# Changing an antibody at the surface of an immunoglobulin domain

An asparagine projects from a beta strand of the target, offering an amide that can both donate and accept hydrogen bonds. The target is an immunoglobulin domain-containing protein from Boreoeutheria, and the binder is an antibody Fv.

Target: MVSAVLSLLCLGLCLGSEDEMKNEKLPKPHLRALPGSEIERHSNVTFQCQSEVQNATFMLGKLQDSGYKQEQNTVGQHAEFLLVDLDPEDAGQYFCAYRTMASHEWSEKSDHLQLTVTDNLDGGRGSPPAKK

Starting antibody: VH: DVQLQESGPSLVKPSQTLSLTCSVTGDSNSNQLWSWIRKFPGNRLEYMGYVLYGRRTLYNPSLKSRISITRDTSKNQYYLDLNSVTTEDTATYYCANFNPYYWGQGTLVTVSA VL: DIVLTQSPATLSVTPGNSVSLSCRASQSVYEMLHWYQQKSHESPRLLIKYASQRVSGIPSRFSGSGSGTDFTLSINSVETEDFGMYFCQQLYPAPFTFGGGTKLEIK

Here is the predicted structure of the unmutated complex.
């Protein structure tokens, strides 16, 4: 709260809102998925979000699901978001962003990454109702 | 800086329930998978399971539904219950943040008559 | 369940020499594999995540490589503080199993 107010006042009073490097040059981060962006149902994926700036905190969001947000209080240049036991509802386009101690606002979003969740091939055998 | 601390009994009798608590301090929302792991005599590690709020808990099948892992977010604690223990359950029990930079110090639990 | 087989079970080395520790998975876990060190009476310490990404604060003499089913932890110029147990763990499908460990000991 107090830090956010001080940052906003500094932006408005000290240097204006123009292209001050400490406030407006927050390059978008890079988002990648491990082991990839196509994952078998009931397996895991890790999103890694990496910025060029240090001492940032990070978020993971999902397009068209504004209620989805994970935040991570990581000190450093990257954060990880592990999604476990995936289902088809986890599929979609993901993005990340970061903010620093100096900036209260989130950076621009990373390029979006499409996560696909595939069915396990075991279910394909005898695809009628589950067998015993 | 996240810290995890196990607490509970160091000695449990066969057939009873082993109950442990993990207390977490310094935690943020980034710590999502709260896990129990044990190390047997002879240095074998076994991942026991995790709890994740809003998702189903996952247990190692080897524990045959004897295991329950639960969380109390208001106390920033999570718990292990292992039912019907035998001497083969003697181990050092760790709580850990899964994908973990953070492990508790471990607590030795001996199952003995 | 994915079985992780670590070899050798014990590795004796003179300080200053380099070693490689192997972890082999029974099926592909891609790069979803971590390496831990555990010294006597301590908790495990994460060294390498996702096969090859060294954790901040871990000395550069530790490195990891591999993907799929074959993974290697390398320690260049072993120091006396490096002796202890080393474990791999996979994190692709549950349960997130560990290897049986390699004991690194002084020769």
């Amino acid at each position: 709260m107090v830090s956010a107010v001080l940052s906003l006042l500094c932006l408005g009073l000290c240097l204006g809102s123009e292209d001050e490097m400490k406030n407006e040059k927050l390059p978008k981060p890079h988002l990648r998925a491990l082991p990839g962006s196509e994952i078998e149902r009931h397996s895991n994926v890790t999103f890694q979000c990496q910025s060029e700036v240090q001492n940032a905190t990070f978020m993971l969001g999902k397009l068209q699901d504004s209620g989805y947000k994970q935040e991570q209080n990581t000190v450093g240049q990257h954060a990880e978001f592990l999604l476990v036991d995936l289902d088809p509802e986890d599929a979609g386009q993901y993005f990340c962003a970061y903010r620093t101690m100096a900036s209260h606002e989130w950076s621009e979003k990373s390029d979006h990454l499409q996560l696909t969740v595939t069915d396990n091939l075991d279910g394909g055998r005898g695809s009628p109702p589950a067998k015993k | 800086d996240v810290q995890l601390q196990e607490s509970g009994p160091s000695l449990v009798k066969p057939s009873q329930t082993l109950s442990l608590t993990c207390s977490v301090t310094g935690d943020s929302n980034s710590n999502q998978l709260w896990s129990w792991i044990r190390k047997f005599p002879g240095n074998r590690l076994e991942y026991m399971g995790y709890v994740l709020y809003g998702r189903r808990t996952l247990y190692n099948p080897s524990l045959k539904s004897r295991i329950s892992i639960t969380r109390d977010t208001s106390k920033n604690q999570y718990y292990l219950d292992l039912n019907s223990v035998t001497t083969e359950d003697t181990a050092t029990y760790y709580c850990a943040n899964f994908n973990p930079y953070y492990w508790g110090q471990g607590t030795l639990v001996t199952v003995s008559a | 369940d994915i079985v992780l087989t670590q070899s050798p079970a014990t590795l004796s080395v003179t300080p200053g020499n380099s070693v490689s520790l192997s972890c082999r998975a029974s099926q592909s876990v891609y790069e979803m594999l971590h390496w831990y060190q555990q010294k006597s009476h301590e908790s495990p310490r994460l060294l390498i995540k996702y096969a090859s990404q060294r954790v901040s604060g871990i000395p550069s003499r530790f490195s990891g490589s591999g993907s799929g089913t074959d993974f290697t932890l390398s320690i260049n110029s072993v120091e006396t503080e490096d002796f202890g147990m080393y474990f791999c763990q996979q994190l692709y499908p549950a349960p997130f199993t560990f290897g049986g460990g390699t004991k690194l000991e002084i020769k």

Structures and outcomes here come from a prediction model and its scoring, with nothing measured in a lab. H: and L: mark the antibody's heavy and light chains, each numbered sequentially; unprefixed residues belong to the target.

Initially, light CDR3 hydrogen-bonds through its backbone to that asparagine, N44. Light CDR1 covers L34 and P35, L:K49 and L:Y50 meet E80, and the heavy chain rests on L82 and V84. Each design modifies the running best, and its changes carry forward only if it comes out ahead.

## Design 1: H:R56->W + L:Y50->V

Computed binding drops sharply. Beforehand, H:R56 only grazes D85, while L:Y50, in CDR2, covers L34 and hydrogen-bonds to T46 and E80. Valine cannot make those bonds, a plausible cost, but the model finds no reliable arrangement to inspect.

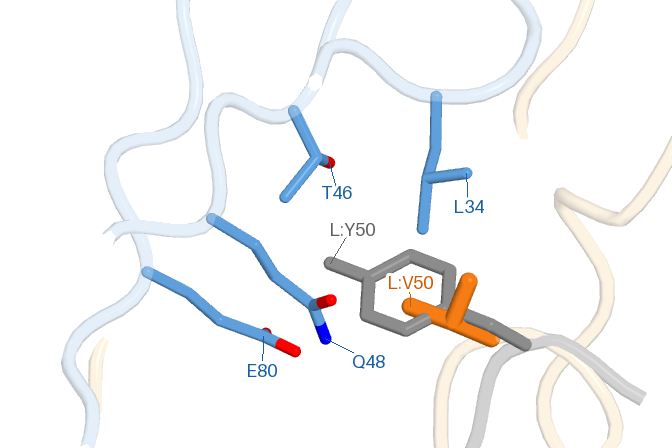
L:Y50->V near L34, T46 and E80, with the old side chain gray, the new one orange and target residues blue. The close-ups each come from a single predicted structure, whose polar contacts are dashed; some don't hold up in repeat predictions, and the text doesn't count them.

## Design 2: H:N99->R + L:Y92->S

The prediction hardly moves. In heavy CDR3, arginine turns glancing contacts into hydrogen bonds with Q72 and the E80 backbone. In light CDR3, serine gives up packing against P35, I39 and S43 but still bonds to N44 through its backbone. Gains and losses may cancel.

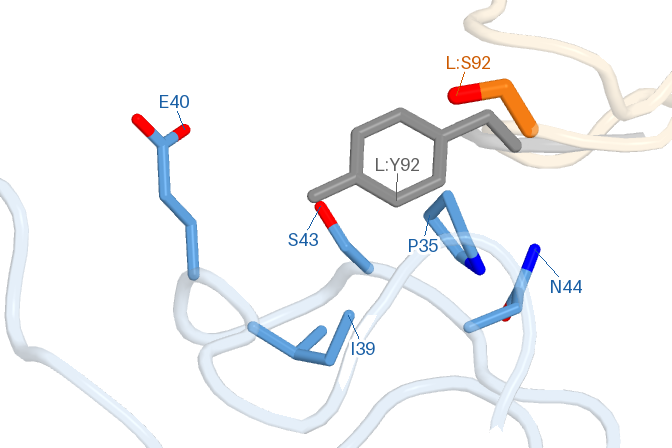
L:Y92->S beside P35, I39, S43 and N44.

## Design 3: H:Y50->K + L:Q53->I

This pair comes out far behind in the prediction. Lysine loses the tyrosine's packing against V84, isoleucine cannot keep the glutamine's hydrogen bond to Q48, and L:Y50 loses its bond to E80. Either CDR2 change could be responsible.

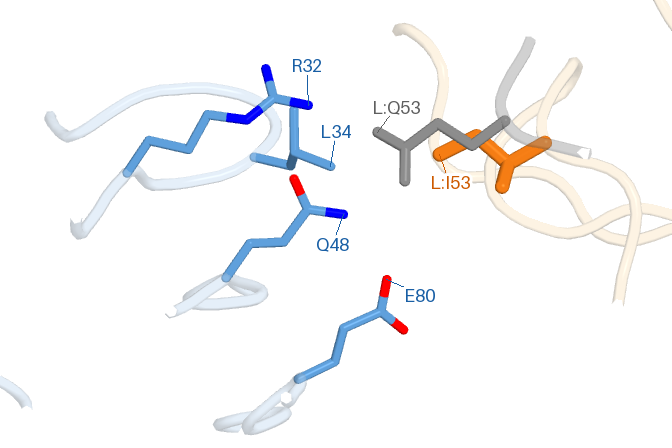
L:Q53->I near Q48 and E80.

## Design 4: L:Y30->Q + L:Y50->L

The result is inferior by the score. L:Q30 leaves P35, and L:L50 merely brushes T46, with no hydroxyl to offer it or E80. The antibody shifts, and new heavy-chain contacts with Y68, Q70 and D85 apparently fail to compensate.

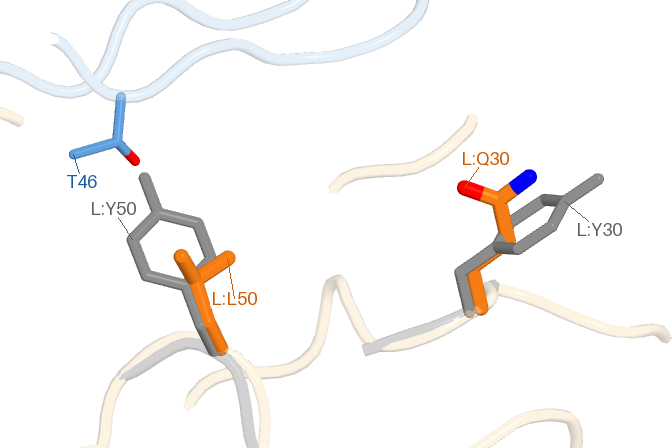
L:Y30->Q + L:Y50->L with T46, the old binder overlaid on the new pose.

## Design 5: H:N99->Y + L:M32->F

Computed binding falls steeply, and no dependable pose emerges. H:N99 only skims E80 and L82 in the running best, whereas L:M32 lies against L34 and P35. A rigid ring may fit there less easily than flexible methionine.

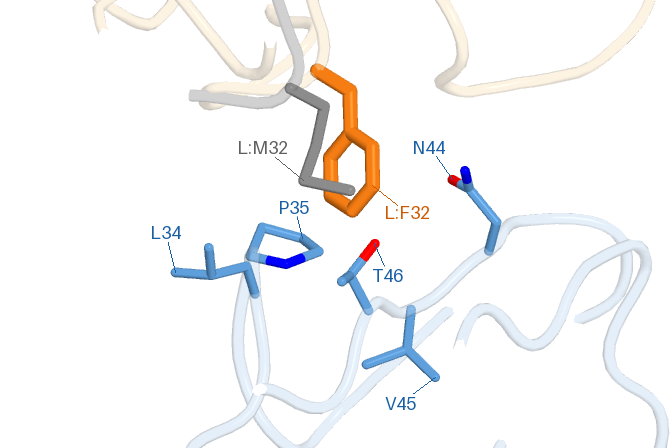
L:M32->F near L34, P35 and T46.

## Design 6: H:Y53->F + L:P93->Y

This design comes out ahead in the prediction and becomes the running best. Neither H:Y53 nor H:F53 steadily contacts the target. Where proline only grazes S43, L:Y93 packs against H42 and S43 and hydrogen-bonds to E40. Heavy CDR1 also gains bonds to E71 and N73, so the benefit may reflect a wider adjustment, and neither change can be credited alone.

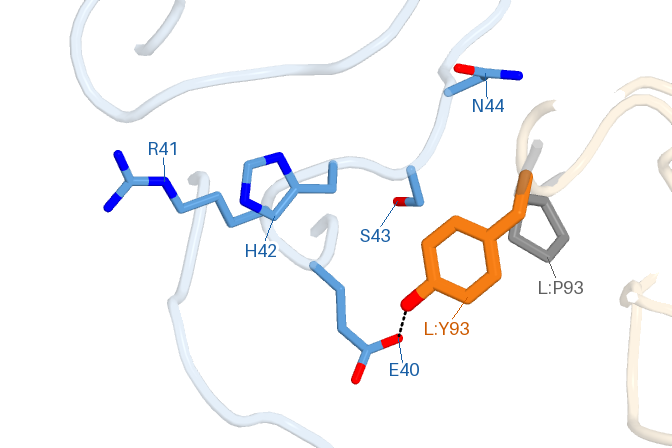
L:P93->Y beside E40, H42 and S43.

## Design 7: L:L91->D + L:Y93->F

By the score, this pair is greatly inferior. L:F93 lacks the hydroxyl for bonding to E40, and L:Y92 loses its own E40 bond. L:D91 keeps the backbone bond to N44, but replacing leucine with a charge at the interface may be costly, since charged groups resist shedding water.

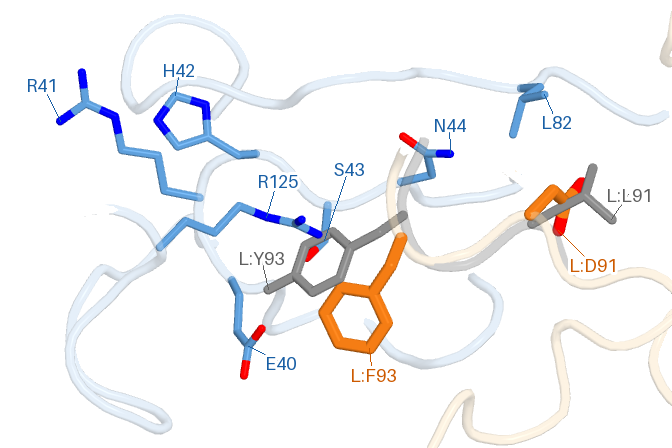
L:L91->D + L:Y93->F near E40, S43, N44 and L82.

## Design 8: H:Y101->R + L:M32->F

The prediction puts this design far behind, without a trustworthy pose. H:Y101 has only a marginal E80 contact to lose. Phenylalanine again replaces the methionine against L34 and P35, and a similar result with a different partner casts suspicion on it.

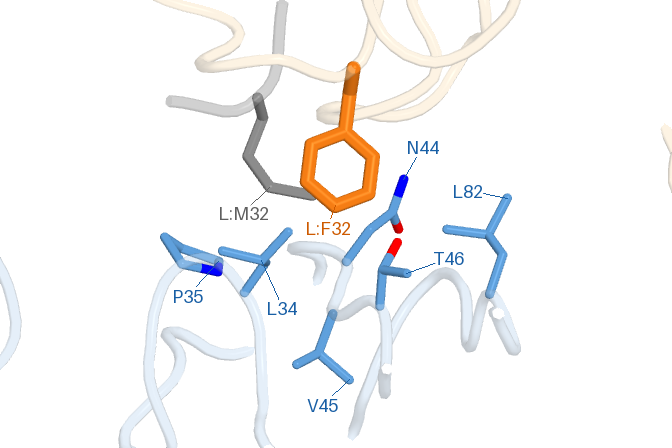
L:M32->F among L34, P35, N44 and L82.

## Design 9: L:Y50->H + L:Y92->M

Computed binding stays about level. Histidine still packs against L34 and T46 and hydrogen-bonds to E80, suggesting that it supplies much of what tyrosine does. L:M92 gives up the E40 bond but retains P35 packing and backbone bonding to N44.

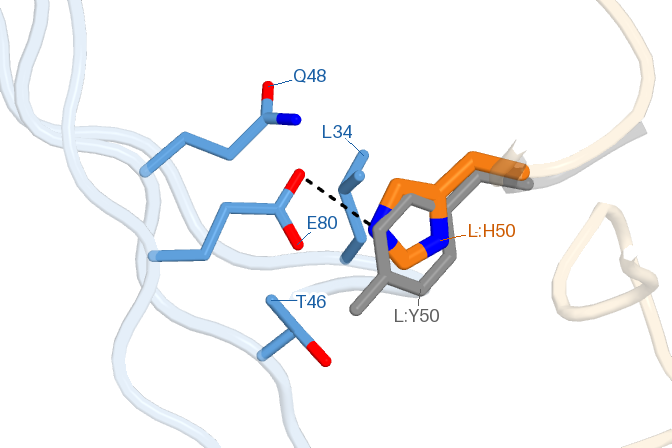
L:Y50->H beside L34, T46 and E80.

## Design 10: L:E31->Q + L:P95->L

Computed binding goes up, and both changes join the running best. L:Q31 keeps P35 but leaves L34, while neither L:P95 nor L:L95 steadily touches the target. Nearby, L:Y93 trades its packing for a backbone bond to N44, and L:A94 gains a backbone-to-backbone bond with H42 and packing against D85. Removing proline may let the loop settle differently, though removing a negative charge could also help.

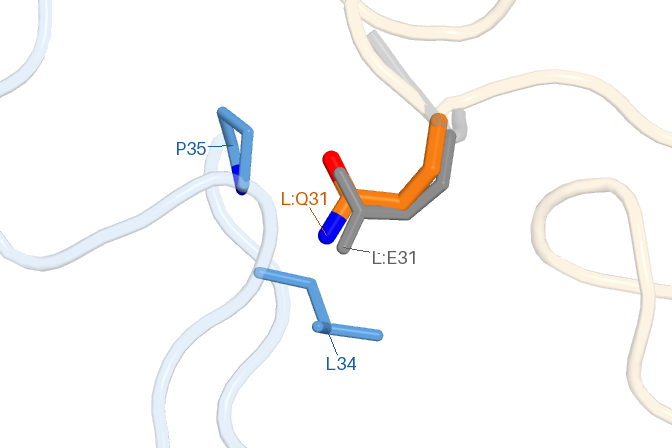
L:E31->Q next to L34 and P35.

## Design 11: L:K49->Y + L:A94->H

These changes fall behind in the prediction. Replacing the framework lysine removes its salt bridge with E80. L:H94 bonds to the H42 backbone, but alanine's backbone pairing and D85 packing disappear, and the pose shifts. Lost charge pairing and added bulk are both plausible causes.

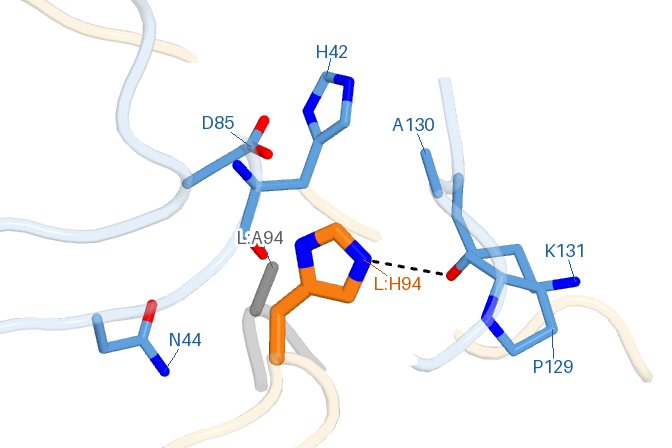
L:A94->H near H42, N44 and D85.

## Design 12: H:G54->N + L:Y93->G

The score is essentially unchanged. H:N54, like the glycine before it, has no lasting target contact. L:G93 preserves the backbone bond to N44, suggesting that the tyrosine ring is dispensable in this version of the loop.

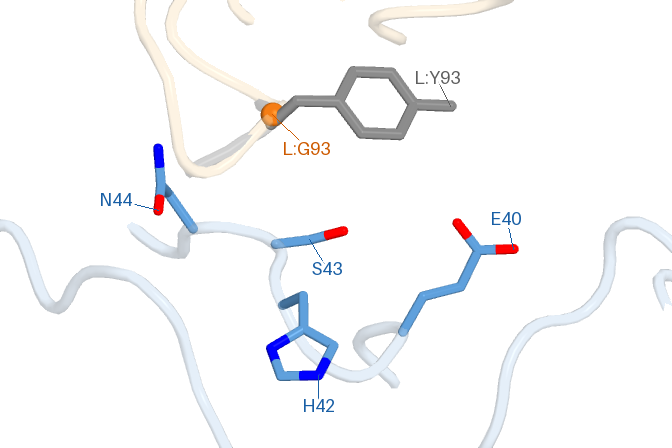
L:Y93->G beside H42, S43 and N44.

## Design 13: L:Y50->T + L:A94->L

Here computed binding goes down. Threonine touches L34 but makes no bond to T46 or E80, probably because its hydroxyl has too little reach. L:L94 packs against H42 and D85 yet loses the backbone pairing with H42. Either loss could matter.

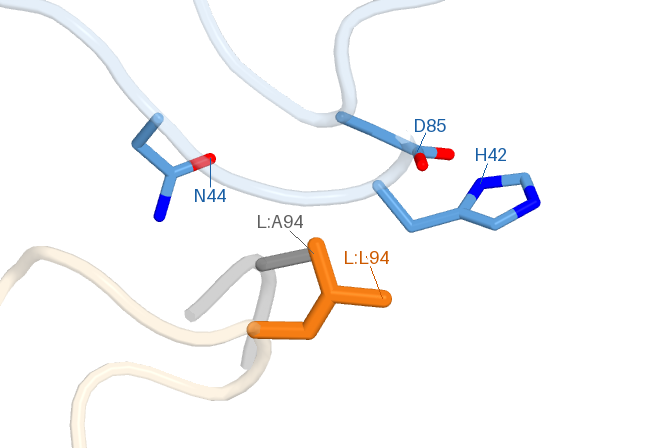
L:A94->L with H42, N44 and D85.

## Design 14: H:N29->Y + H:L52->M

This design roughly ties the running best. In place of faint contacts, H:Y29 in CDR1 rests against Q72 and H:M52 in CDR2 against V84. The contacts do not explain why the extra packing brings no predicted benefit.

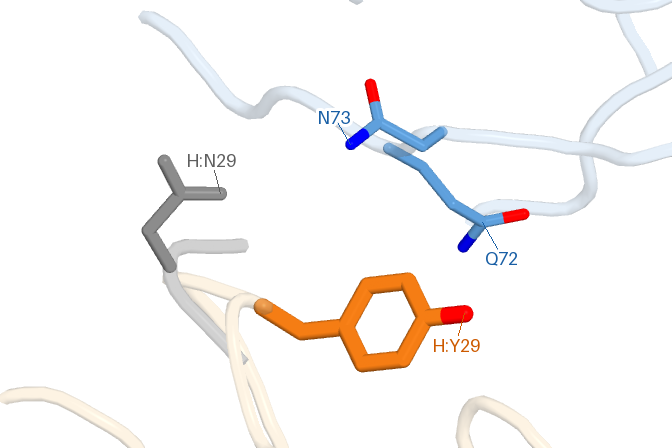
H:N29->Y near Q72 and N73.

## Design 15: H:Y50->Q + L:Y50->R

Predicted binding holds about steady. L:R50 covers L34 and forms a salt bridge with E80, apparently an adequate substitute for tyrosine's bonds. H:Q50 largely releases V84, perhaps offset by H:R55, which gains bonds to the V84 and D85 backbones and a salt bridge with D90.

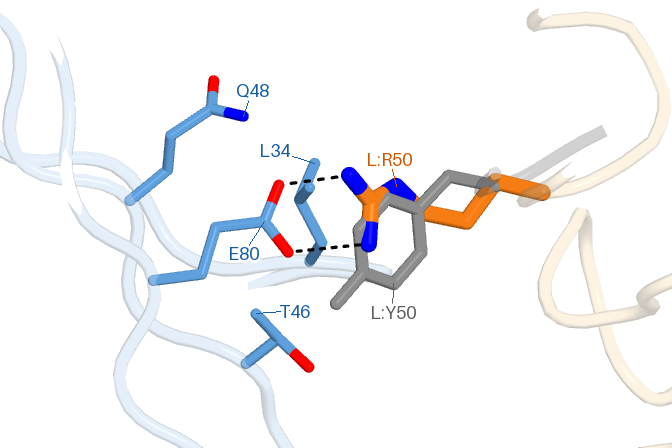
L:Y50->R beside L34, T46 and E80.

## Design 16: H:Y50->W + L:M32->Y

The pair is far inferior by the score. H:W50 keeps V84 and adds D85, while L:Y32 leaves L34 to pack along N44, V45 and T46 and hydrogen-bond to T46. Contacts with Q70 and E40 are lost elsewhere. The contacts do not readily explain so large a drop, though it again accompanies a ring replacing L:M32.

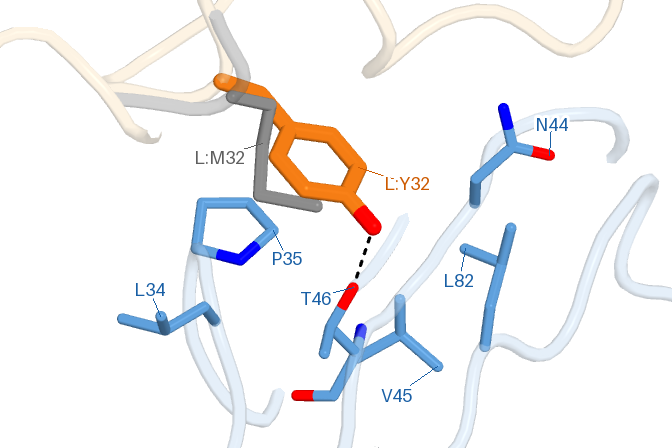
L:M32->Y among L34, P35, N44, V45 and T46.

## Design 17: H:S30->N + L:Y93->T

Little changes in the prediction. H:N30 loses serine's packing and hydrogen bond at E71, which therefore seem expendable. L:T93 keeps the bond to N44, consistent with an interaction supplied by the backbone.

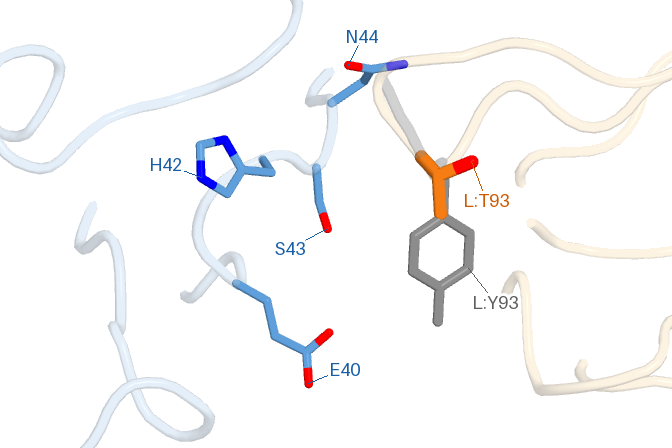
L:Y93->T near H42, S43 and N44.

## The resulting antibody

Design 10 is the overall best and is superior to the start by the score. It carries H:Y53->F + L:P93->Y + L:E31->Q + L:P95->L.

Final antibody: VH: DVQLQESGPSLVKPSQTLSLTCSVTGDSNSNQLWSWIRKFPGNRLEYMGYVLFGRRTLYNPSLKSRISITRDTSKNQYYLDLNSVTTEDTATYYCANFNPYYWGQGTLVTVSA VL: DIVLTQSPATLSVTPGNSVSLSCRASQSVYQMLHWYQQKSHESPRLLIKYASQRVSGIPSRFSGSGSGTDFTLSINSVETEDFGMYFCQQLYYALFTFGGGTKLEIK

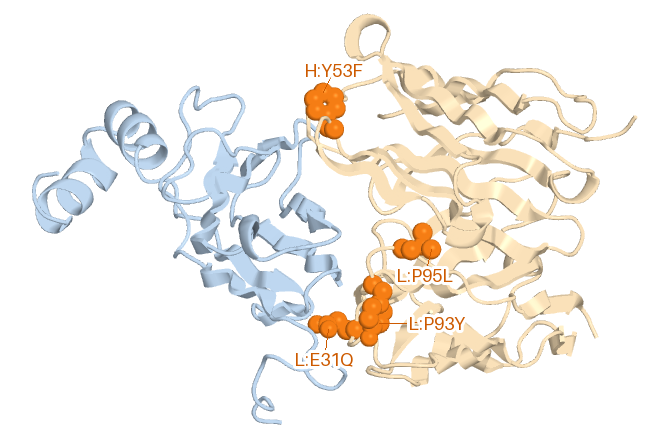
The final complex, with the target pale blue, the binder pale orange and changed side chains as orange spheres.

Its interface is confidently modelled. Alongside the light-chain contacts, H:L33 covers L82 and V84, H:Y50 rests on V84, and H:R56 forms salt bridges with D87 and D90.

## What this target wants

Because every change comes paired with another, preferences at single positions are inferences. Opposite E80, the predictions favor L:K49 together with a hydrogen-bond donor of sufficient reach: L:Y50, or histidine or arginine in its place. Designs with valine, leucine or threonine there fall behind. Against L34 and P35, flexible L:M32 is favored over phenylalanine or tyrosine.

Along H42 and N44, the predictions favor backbone hydrogen bonds from light CDR3. L:Y92 and L:Y93 tolerate some nonaromatic replacements, whereas L:L91 and small L:A94 are safer kept, as is the pair L:Q31 and L:L95. Over V84, H:Y50 can give way to glutamine, but designs with lysine or tryptophan fare much worse.

Overall, the predictions favor preserving the E80 contacts and the loop's backbone bonds while avoiding a ring in place of L:M32, an acid in place of L:L91, or bulk in place of L:A94.